# Antibody Fv changes against fungal RPABC2

The target was fungal RPABC2, a subunit of DNA-directed RNA polymerases I, II and III.

Target sequence: MKHKDLEIPKEKRTTAPYMTKYEKARLLGTRALQISMNAPVLVDLEGETDPLQIAMKELAERKIPLVVRRYMPDGSYEDWSCDEFIIDV

Starting Fv, with each chain numbered sequentially: VH: QVQLRESGPGLVKPSQTLSLTCTVSGDSISISDYVWNWIRQRPGRGLEWIGYIRHRVGPSYNPSLRSRIAISLETAKNQLSLRLSSVSAADTAIYYCARSAVRRVGTRPVLTIDFWGQGTLVTVSS VL: DIQMTQSPSSLSASVGDRVTITCRASHNINIYLNWYQQKPGKAPKLLIYAASTLQSGVPSRFSGSGSRTDFTLTISSLQPEDFAAYYCQQTLIIKFTFGQGTRLEIK

Predicted complex (target, then binder):
């Protein structure tokens, strides 16, 4: 069974479009690490130099270039890009 | 069709706790993934968001009022509630409950307030 | 904390006039902006969401435009029933903030 065959189409998603606290923490941690390693920043810094604060600004603007994967018990999954979420920051 | 109705005392004395209930009909709070808001409007002023609650997630509050607010759901009665402690004349306002729903524009979810209660005036006075 | 500033605070206009209300965000909010109308003594009601998308049942004389920080609500030909307060709202972040409102009076 191929990974692509297990992806749930967007129109058949069953999970809510709200980013969980766990997903947010993981996404911010991963992105902050990339930024600290000189990944290109995708927002206007406005004087900010702390990688976590930069990642938080990127998250609020839906600019983080990472995918959140949500697994179902049967191994199928939903792939969510940052701009598909409602976010409470 | 969804309807929201606020209820509670119209008059509250200073330093007491303001308590309001919003009854939801035409939708189930426990099944839907809507955002349930409290919003107020002080006399001659604009709209002020107080906070929201989501089922199974809990509340989130306006930072300026956070220490005095408690928002909860009573899912068996299909109701949400607001408690605002230590009230003063500055808390005199029309209080609305309101539902937010997700609208999609392309892949982007946009949260909108699509149903409002008719509002209830609460006066804080000796 | 995203602040929303509306202008003007109030205006008067005649039936048939083109009316423009602006809303400025302190931060880039992309298209995450809604407009509400509140008639005297009534609860607010959604007019426009996602900066420019007209809510079902709203007359086509209403339109919205803008992105990032600068947004405009336009009424192309003002009608007597458009006497109301108008509010913008950011929805980039679920902790909403509203503009202070614009009061539209018909001459």
């Amino acid at each position: 069974m191929k990974h692509k065959d297990l992806e749930i189409p967007k129109e058949k998603r069953t999970t809510a479009p709200y980013m969980t606290k766990y997903e947010k923490a993981r996404l911010l941690g991963t992105r902050a690490l990339q930024i600290s390693m000189n990944a290109p920043v995708l927002v206007d810094l406005e004087g900010e130099t702390d990688p976590l604060q930069i990642a938080m600004k990127e998250l609020a603007e839906r600019k983080i270039p990472l995918v959140v994967r949500r697994y179902m018990p049967d191994g199928s999954y939903e792939d969510w890009s940052c701009d598909e979420f409602i976010i409470d920051v | 069709q969804v309807q929201l109705r606020e209820s509670g005392p119209g008059l509250v004395k200073p330093s007491q706790t303001l308590s309001l209930t919003c009854t939801v009909s035409g939708d189930s709070i426990s099944i839907s993934d809507y955002v349930w808001n409290w919003i107020r409007q002080r006399p001659g002023r604009g709209l002020e968001w107080i906070g929201y609650i989501r089922h199974r997630v809990g509340p989130s509050y306006n930072p300026s009022l956070r220490s005095r607010i408690a928002i909860s759901l009573e899912t068996a009665k299909n109701q949400l509630s607001l408690r605002l402690s230590s009230v003063s004349a500055a808390d005199t306002a029309i209080y609305y409950c309101a539902r937010s729903a997700v609208r999609r524009v392309g892949t982007r979810p946009v949260l909108t307030i699509d149903f409002w209660g008719q509002g209830t005036l609460v006066t804080v006075s000796s | 904390d995203i602040q929303m500033t509306q202008s003007p605070s109030s205006l008067s206009a005649s039936v048939g006039d083109r009316v423009t209300i602006t809303c400025r965000a302190s931060h880039n909010i992309n298209i995450y902006l809604n407009w509400y109308q509140q008639k005297p003594g009534k609860a607010p009601k959604l007019l426009i969401y996602a900066a420019s998308t007209l809510q079902s049942g709203v007359p086509s004389r209403f339109s919205g435009s803008g992105s990032r920080t600068d947004f405009t609500l336009t009424i192309s030909s003002l009608q007597p029933e458009d006497f109301a307060a108008y509010y913008c709202q950011q929805t980039l972040i679920i902790k909403f903030t509203f503009g202070q409102g614009t009061r539209l009076e018909i001459k």

Every structure and outcome here was predicted by computation, and none was measured.

## Trial 1

Changing heavy-chain V to S at position 35 and light-chain Y to R at position 32 gave a predicted tighter binder than the starting design. In CDR-L1, tyrosine had only grazed target R62 and D83. Arginine formed a salt bridge and a backbone hydrogen bond with D83, plausibly outweighing its closeness to positively charged R62. In CDR-H1, serine gave up most of valine's contact with target Y18, which heavy-chain V102 now met. Both changes entered the working design.

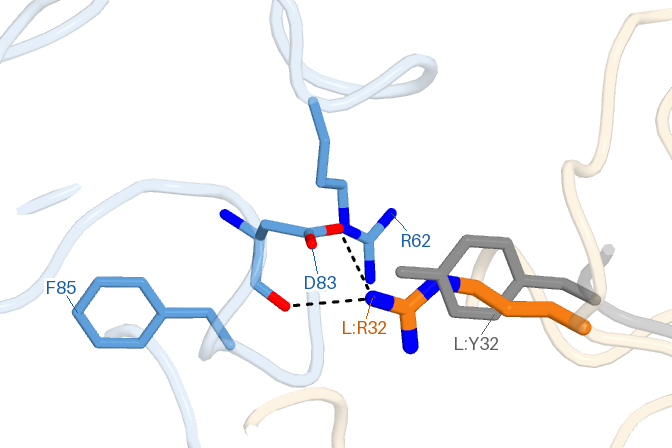
Light-chain Y to R at position 32 near target R62, D83 and F85, with the old side chain gray, the new one orange and target residues blue. Each close-up shows one of several predicted models, with close polar atoms joined by dashes; the description keeps to bonds found in a majority of the models.

## Trial 2

With heavy-chain T to P at position 107 and P to Y at position 109, both in CDR-H3, binding was likely tighter than in the working design. P107 largely withdrew from target E84. Y109 retained proline's contacts with target P17 and I86, reached W80 and made a backbone hydrogen bond with E84. That fits the chemistry: tyrosine offers a broad ring and the backbone NH that proline lacks. Both changes were kept.

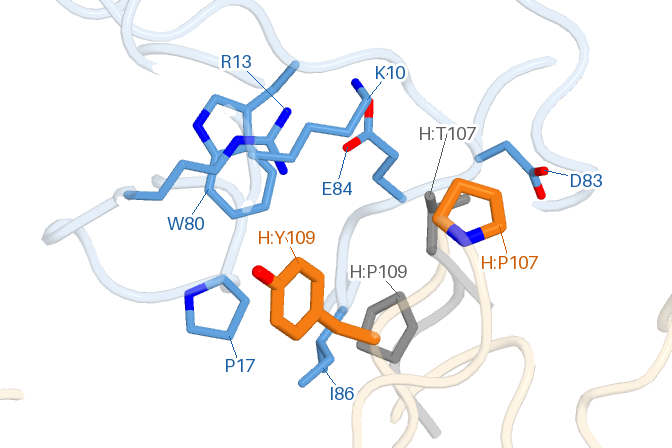
Heavy-chain T to P at position 107 and P to Y at position 109, near target P17, W80, E84 and I86.

## Trial 3

Heavy-chain R to K at position 108 with light-chain L to D at position 92 was computed to be affinity-neutral. In CDR-H3, lysine preserved the salt bridge with target D83. In CDR-L3, aspartate gained one with target R62 but lost leucine's contact with A60, while light-chain I94 lost its backbone bond to target I87. Gains and losses may have cancelled, and the working design stayed unchanged.

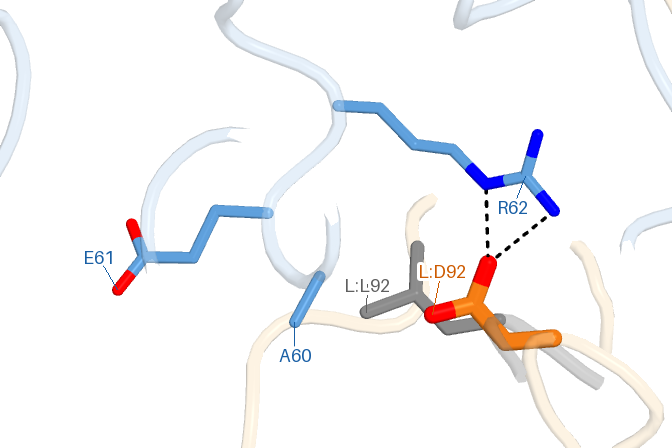
Light-chain L to D at position 92, near target A60, E61 and R62.

## Trial 4

Given heavy-chain L to V at position 111 and light-chain R to Y at position 32, the Fv was expected to bind far less strongly. Valine, in CDR-H3, still rested against target I86. Tyrosine kept the hydrogen bond to target D83's backbone but lost that to F85's. Losing a positive charge near acidic D83 or shortening the hydrophobic side chain could each have mattered. Neither change was kept.

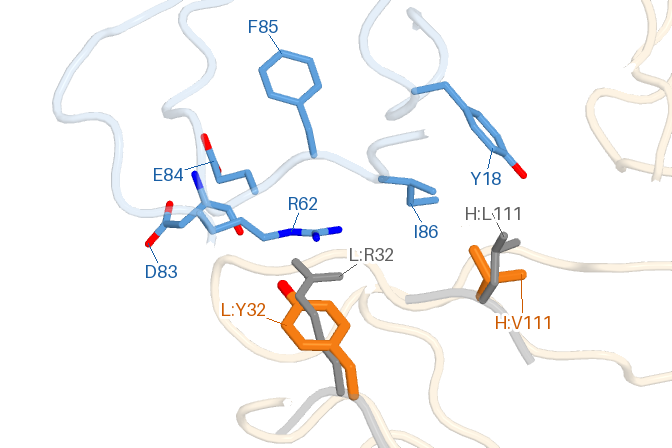
Heavy-chain L to V at position 111 and light-chain R to Y at position 32, near target D83, F85 and I86.

## Trial 5

For heavy-chain R to N at position 108 and Y to V at position 109, modelled association was strongly disfavored relative to the working design. Neutral asparagine could not maintain the salt bridge with target D83. Valine no longer reached target W80, and its backbone bond moved from E84 to D83. The shorter side chains apparently covered this surface less well, and both were discarded.

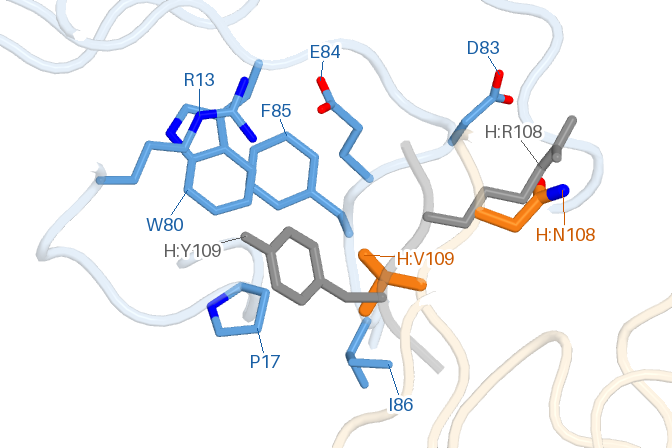
Heavy-chain R to N at position 108 and Y to V at position 109, near target W80, D83 and E84.

## Trial 6

Heavy-chain R to Y at position 104 with light-chain H to N at position 27 probably made no difference to predicted binding. In CDR-H3, tyrosine only brushed target K10, where arginine had lain against it. In CDR-L1, asparagine was as marginal to target E61 as histidine had been. Both positions seemed peripheral, and the working design stood.

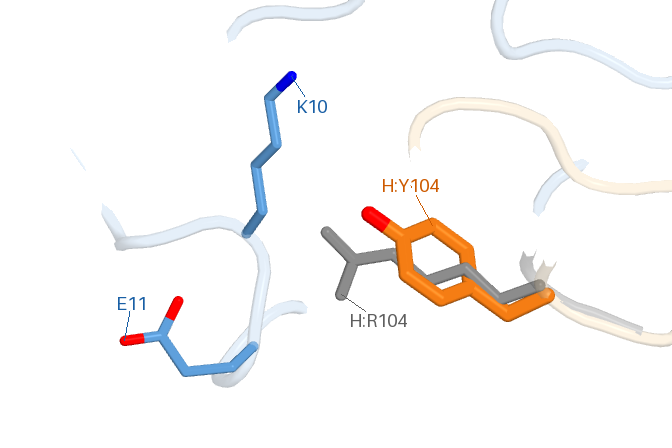
Heavy-chain R to Y at position 104, near target K10 and E11.

## Trial 7

Light-chain L to Y at position 92, I to T at position 93 and K to P at position 95 together gave a predicted tighter binder. In this CDR-L3 stretch, Y92 maintained leucine's contacts with target R62 and added a hydrogen bond to A60's backbone. T93 left A60 and skimmed target I87, while position 95 had no lasting contact before or after.

Light-chain I94 lost its backbone bond to target I87, but CDR-H2 engaged target D88 further through heavy-chain Y52 and S60. No single change could be credited, and all three joined the working design.

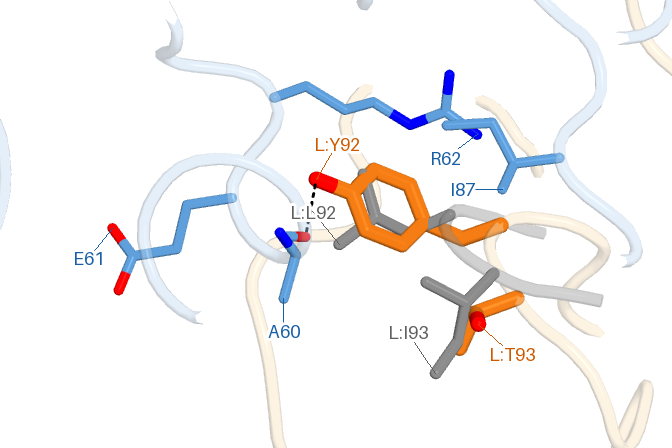
Light-chain L to Y at position 92 and I to T at position 93, near target A60, R62 and I87.

## Trial 8

With heavy-chain L to N at position 111 and light-chain Y to K at position 92, predicted binding was far looser. The complex could not be placed reliably, so the new contacts were unknown. Polar asparagine may have suited target I86 poorly, and lysine may have been repelled by target R62. Both were dropped.

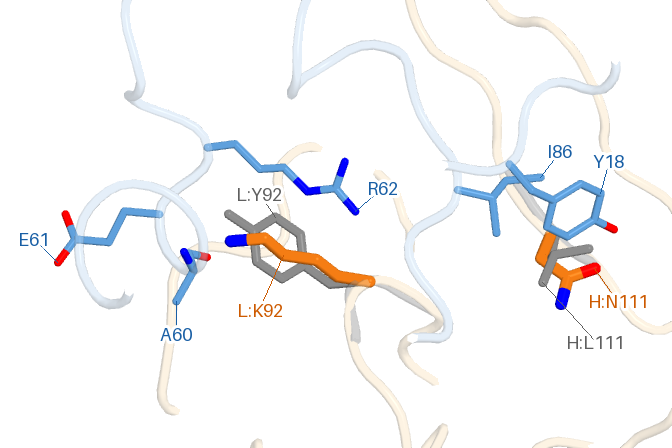
Heavy-chain L to N at position 111 and light-chain Y to K at position 92, laid onto the earlier design's pose near target R62 and I86.

## Trial 9

Heavy-chain R to F at position 108 with light-chain I to S at position 94 sharply reduced computed affinity. Phenylalanine still touched target D83 but had no charge to pair with it. Serine, in CDR-L3, lost most of isoleucine's contact with target D88, and light-chain Y92 lost its bond to target A60. Any of these losses could have contributed, and neither change was retained.

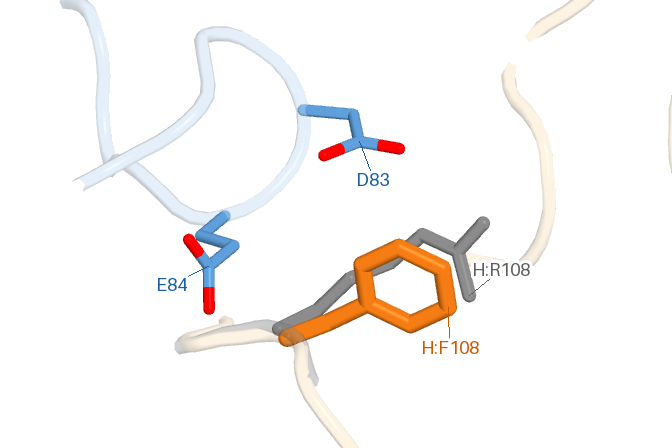
Heavy-chain R to F at position 108, near target D83 and E84.

## Trial 10

Changing heavy-chain Y to L at position 109 and L to F at position 111 was expected to make the Fv bind much less strongly. Both original residues had met target I86, but the variant had no dependable binding arrangement, so contacts could not explain the result. Hydrophobicity alone was apparently insufficient, and the pair was set aside.

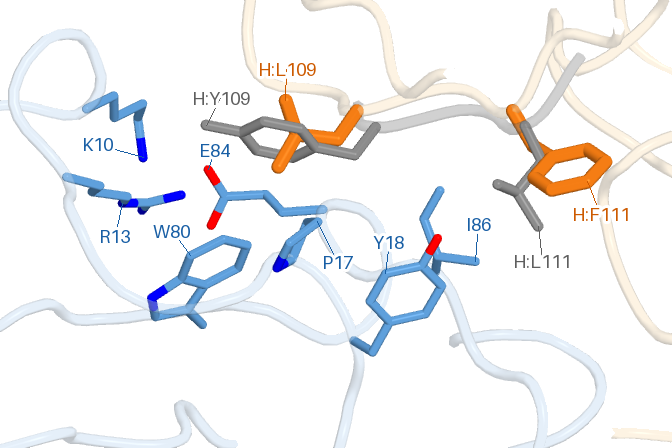
Heavy-chain Y to L at position 109 and L to F at position 111, near target P17, W80 and I86.

## Trial 11

For heavy-chain R to Y at position 108 and Y to M at position 109, predicted association was disfavored. Methionine reproduced tyrosine's contacts with target P17, W80 and I86 and its backbone bond to E84. Y108 touched target D83 without a salt bridge, making the lost charge a plausible cause. The working design was unchanged.

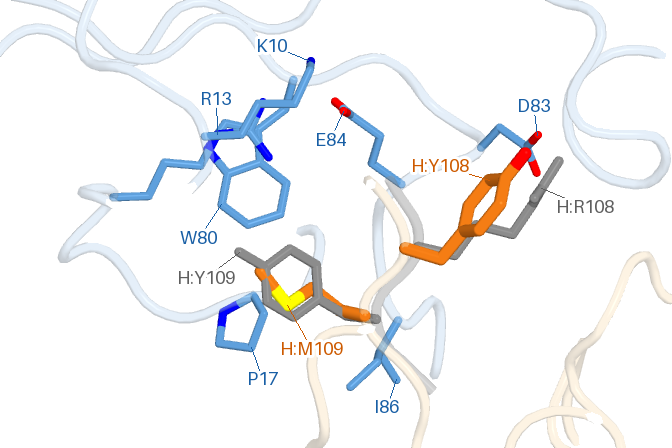
Heavy-chain R to Y at position 108 and Y to M at position 109, near target P17, W80, D83 and I86.

## Trial 12

Heavy-chain R to K at position 104 and Y to R at position 109, with light-chain Y to R at position 92, greatly impaired modelled binding. The Fv docked differently. K104 left target K10, R109 kept I86 but lost P17 and W80, and R92 moved away from A60 and R62. A charge may have been unwelcome on the hydrophobic patch that Y109 had covered. None was kept.

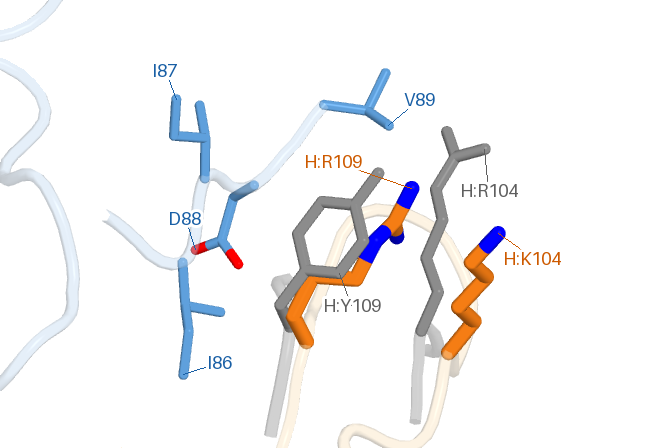
Heavy-chain R to K at position 104 and Y to R at position 109, with the old binder laid onto the new pose near target I86, I87 and D88.

## Trial 13

Changing heavy-chain Y to R at position 52 and R to G at position 104, with light-chain Y to R at position 92, gave a predicted far looser binder. R52 gained a salt bridge with target D88, and G104 lost target K10. R92 hydrogen-bonded to the backbone of target A60 and E61 but brought like charge beside R62. That repulsion, or heavy-chain Y109's lost backbone bond to target E84, may have outweighed the gains. All were discarded.

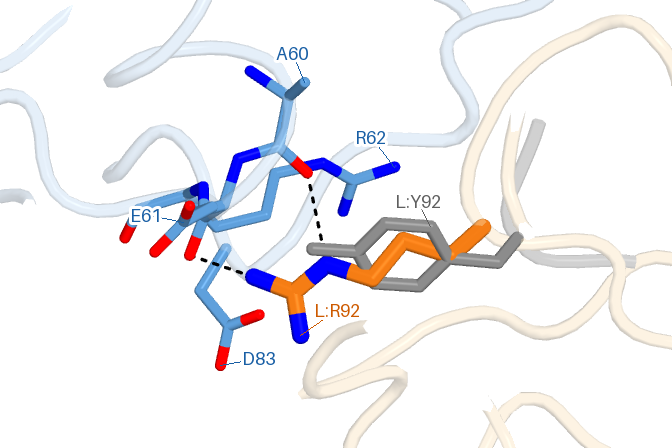
Light-chain Y to R at position 92, near target A60, E61 and R62.

## Trial 14

With heavy-chain P to Y at position 107 and L to V at position 111, plus light-chain R to Y at position 32, binding was likely far looser. Y107 reached target K10 and V111 still met I86, but Y32 lost the bond to target F85, and heavy-chain Y109 lost its bond to E84. The added contact evidently did not rescue the pair from trial 4, and nothing was carried forward.

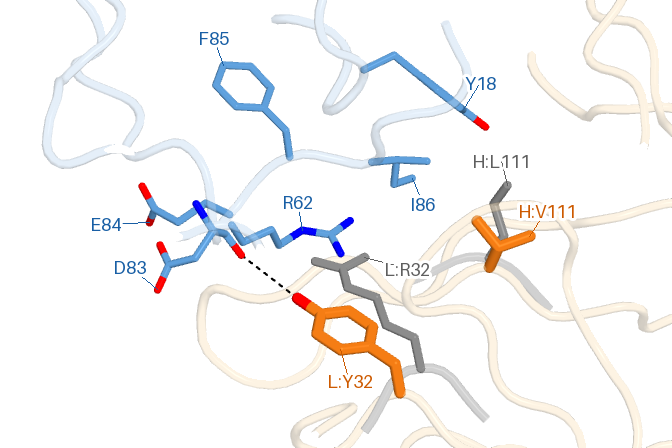
Heavy-chain L to V at position 111 and light-chain R to Y at position 32, near target R62, F85 and I86.

## Trial 15

Heavy-chain Y to E at position 52 with light-chain Y to F at position 92 was computed to be strongly affinity-reducing. Glutamate replaced a hydrogen bond to target D88 with a nearby like charge. Phenylalanine lay against target A60, E61 and R62 but, lacking a hydroxyl, lost the bond to A60. Both effects were plausible penalties, and neither change was adopted.

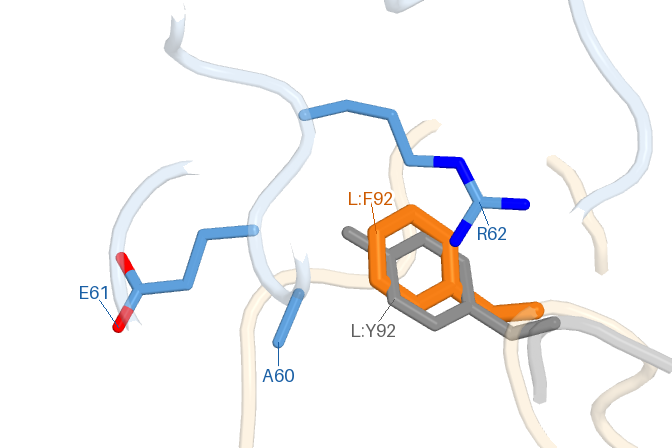
Light-chain Y to F at position 92, near target A60, E61 and R62.

## Trial 16

Given heavy-chain V to S at position 110, light-chain R to F at position 32 and light-chain Y to Q at position 92, the Fv was expected to bind far less strongly. Q92 preserved tyrosine's contacts, and S110, in CDR-H3, lost only a faint touch on target I86. F32 could not hydrogen-bond to target D83 or F85, making it the likeliest cause, though this was not isolated. The working design stood.

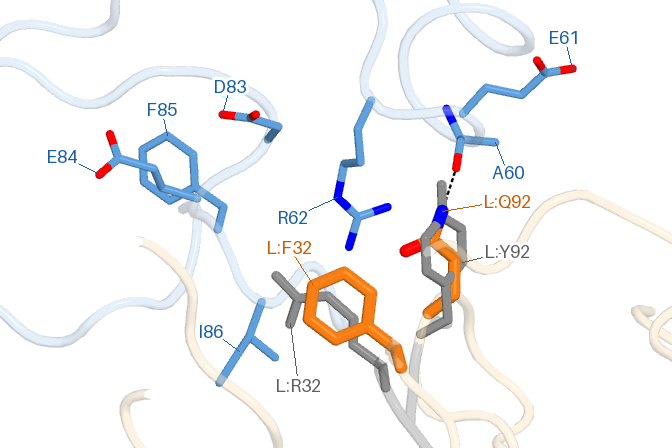
Light-chain R to F at position 32 and Y to Q at position 92, near target A60, R62, D83 and F85.

## Trial 17

For heavy-chain S to T at position 60 and R to S at position 108, with light-chain R to K at position 32, modelled association was heavily disfavored. The Fv shifted: T60 lost its bond to target D88, S108 lost the D83 salt bridge, and K32 paired with D88, away from D83 and F85. Lysine's charge did not preserve arginine's contacts in this combination, and all three were dropped.

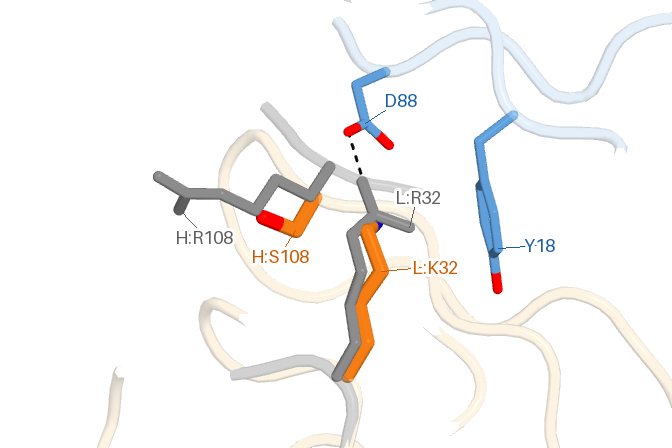
Heavy-chain R to S at position 108 and light-chain R to K at position 32, with the old binder laid onto the new pose near target Y18 and D88.

## What the predictions favor

The best design came from trial 7 and included the changes from trials 1 and 2. It was predicted to bind far better than the start, with a confidently modelled interface.

Final sequence: VH: QVQLRESGPGLVKPSQTLSLTCTVSGDSISISDYSWNWIRQRPGRGLEWIGYIRHRVGPSYNPSLRSRIAISLETAKNQLSLRLSSVSAADTAIYYCARSAVRRVGPRYVLTIDFWGQGTLVTVSS VL: DIQMTQSPSSLSASVGDRVTITCRASHNINIRLNWYQQKPGKAPKLLIYAASTLQSGVPSRFSGSGSRTDFTLTISSLQPEDFAAYYCQQTYTIPFTFGQGTRLEIK

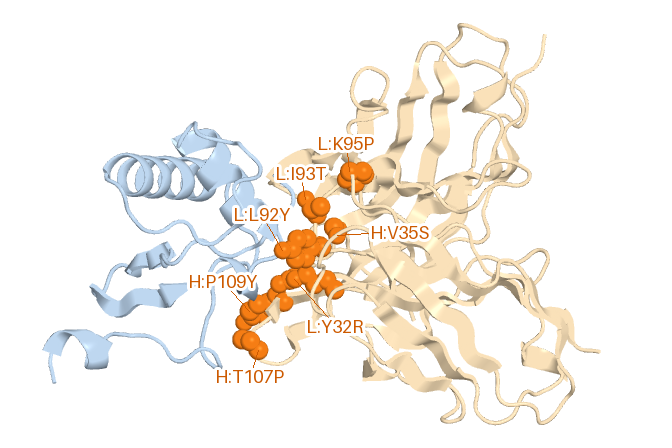
The final complex, with the target pale blue, the binder pale orange and side chains differing from the start as orange spheres.

Because changes came in groups, single-position preferences remain inferences. Around target D83, the predictions favored a positive charge at heavy-chain 108 and arginine at light-chain 32, which bonded to the backbone of D83 and F85. Over target P17, Y18, W80 and I86, they favored hydrophobic cover from heavy-chain V102, Y109 and L111, with a backbone NH at 109 available for target E84.

Near target A60 and R62, they favored a neutral hydrogen-bond donor such as tyrosine at light-chain 92. Target D88 was held by hydrogen bonds from heavy-chain Y52 and S60 and by contact with light-chain I94.

They disfavored combinations that removed the charge at heavy-chain 108, replaced light-chain R32 or heavy-chain L111, put a positive charge at light-chain 92, or placed an acid beside target D88.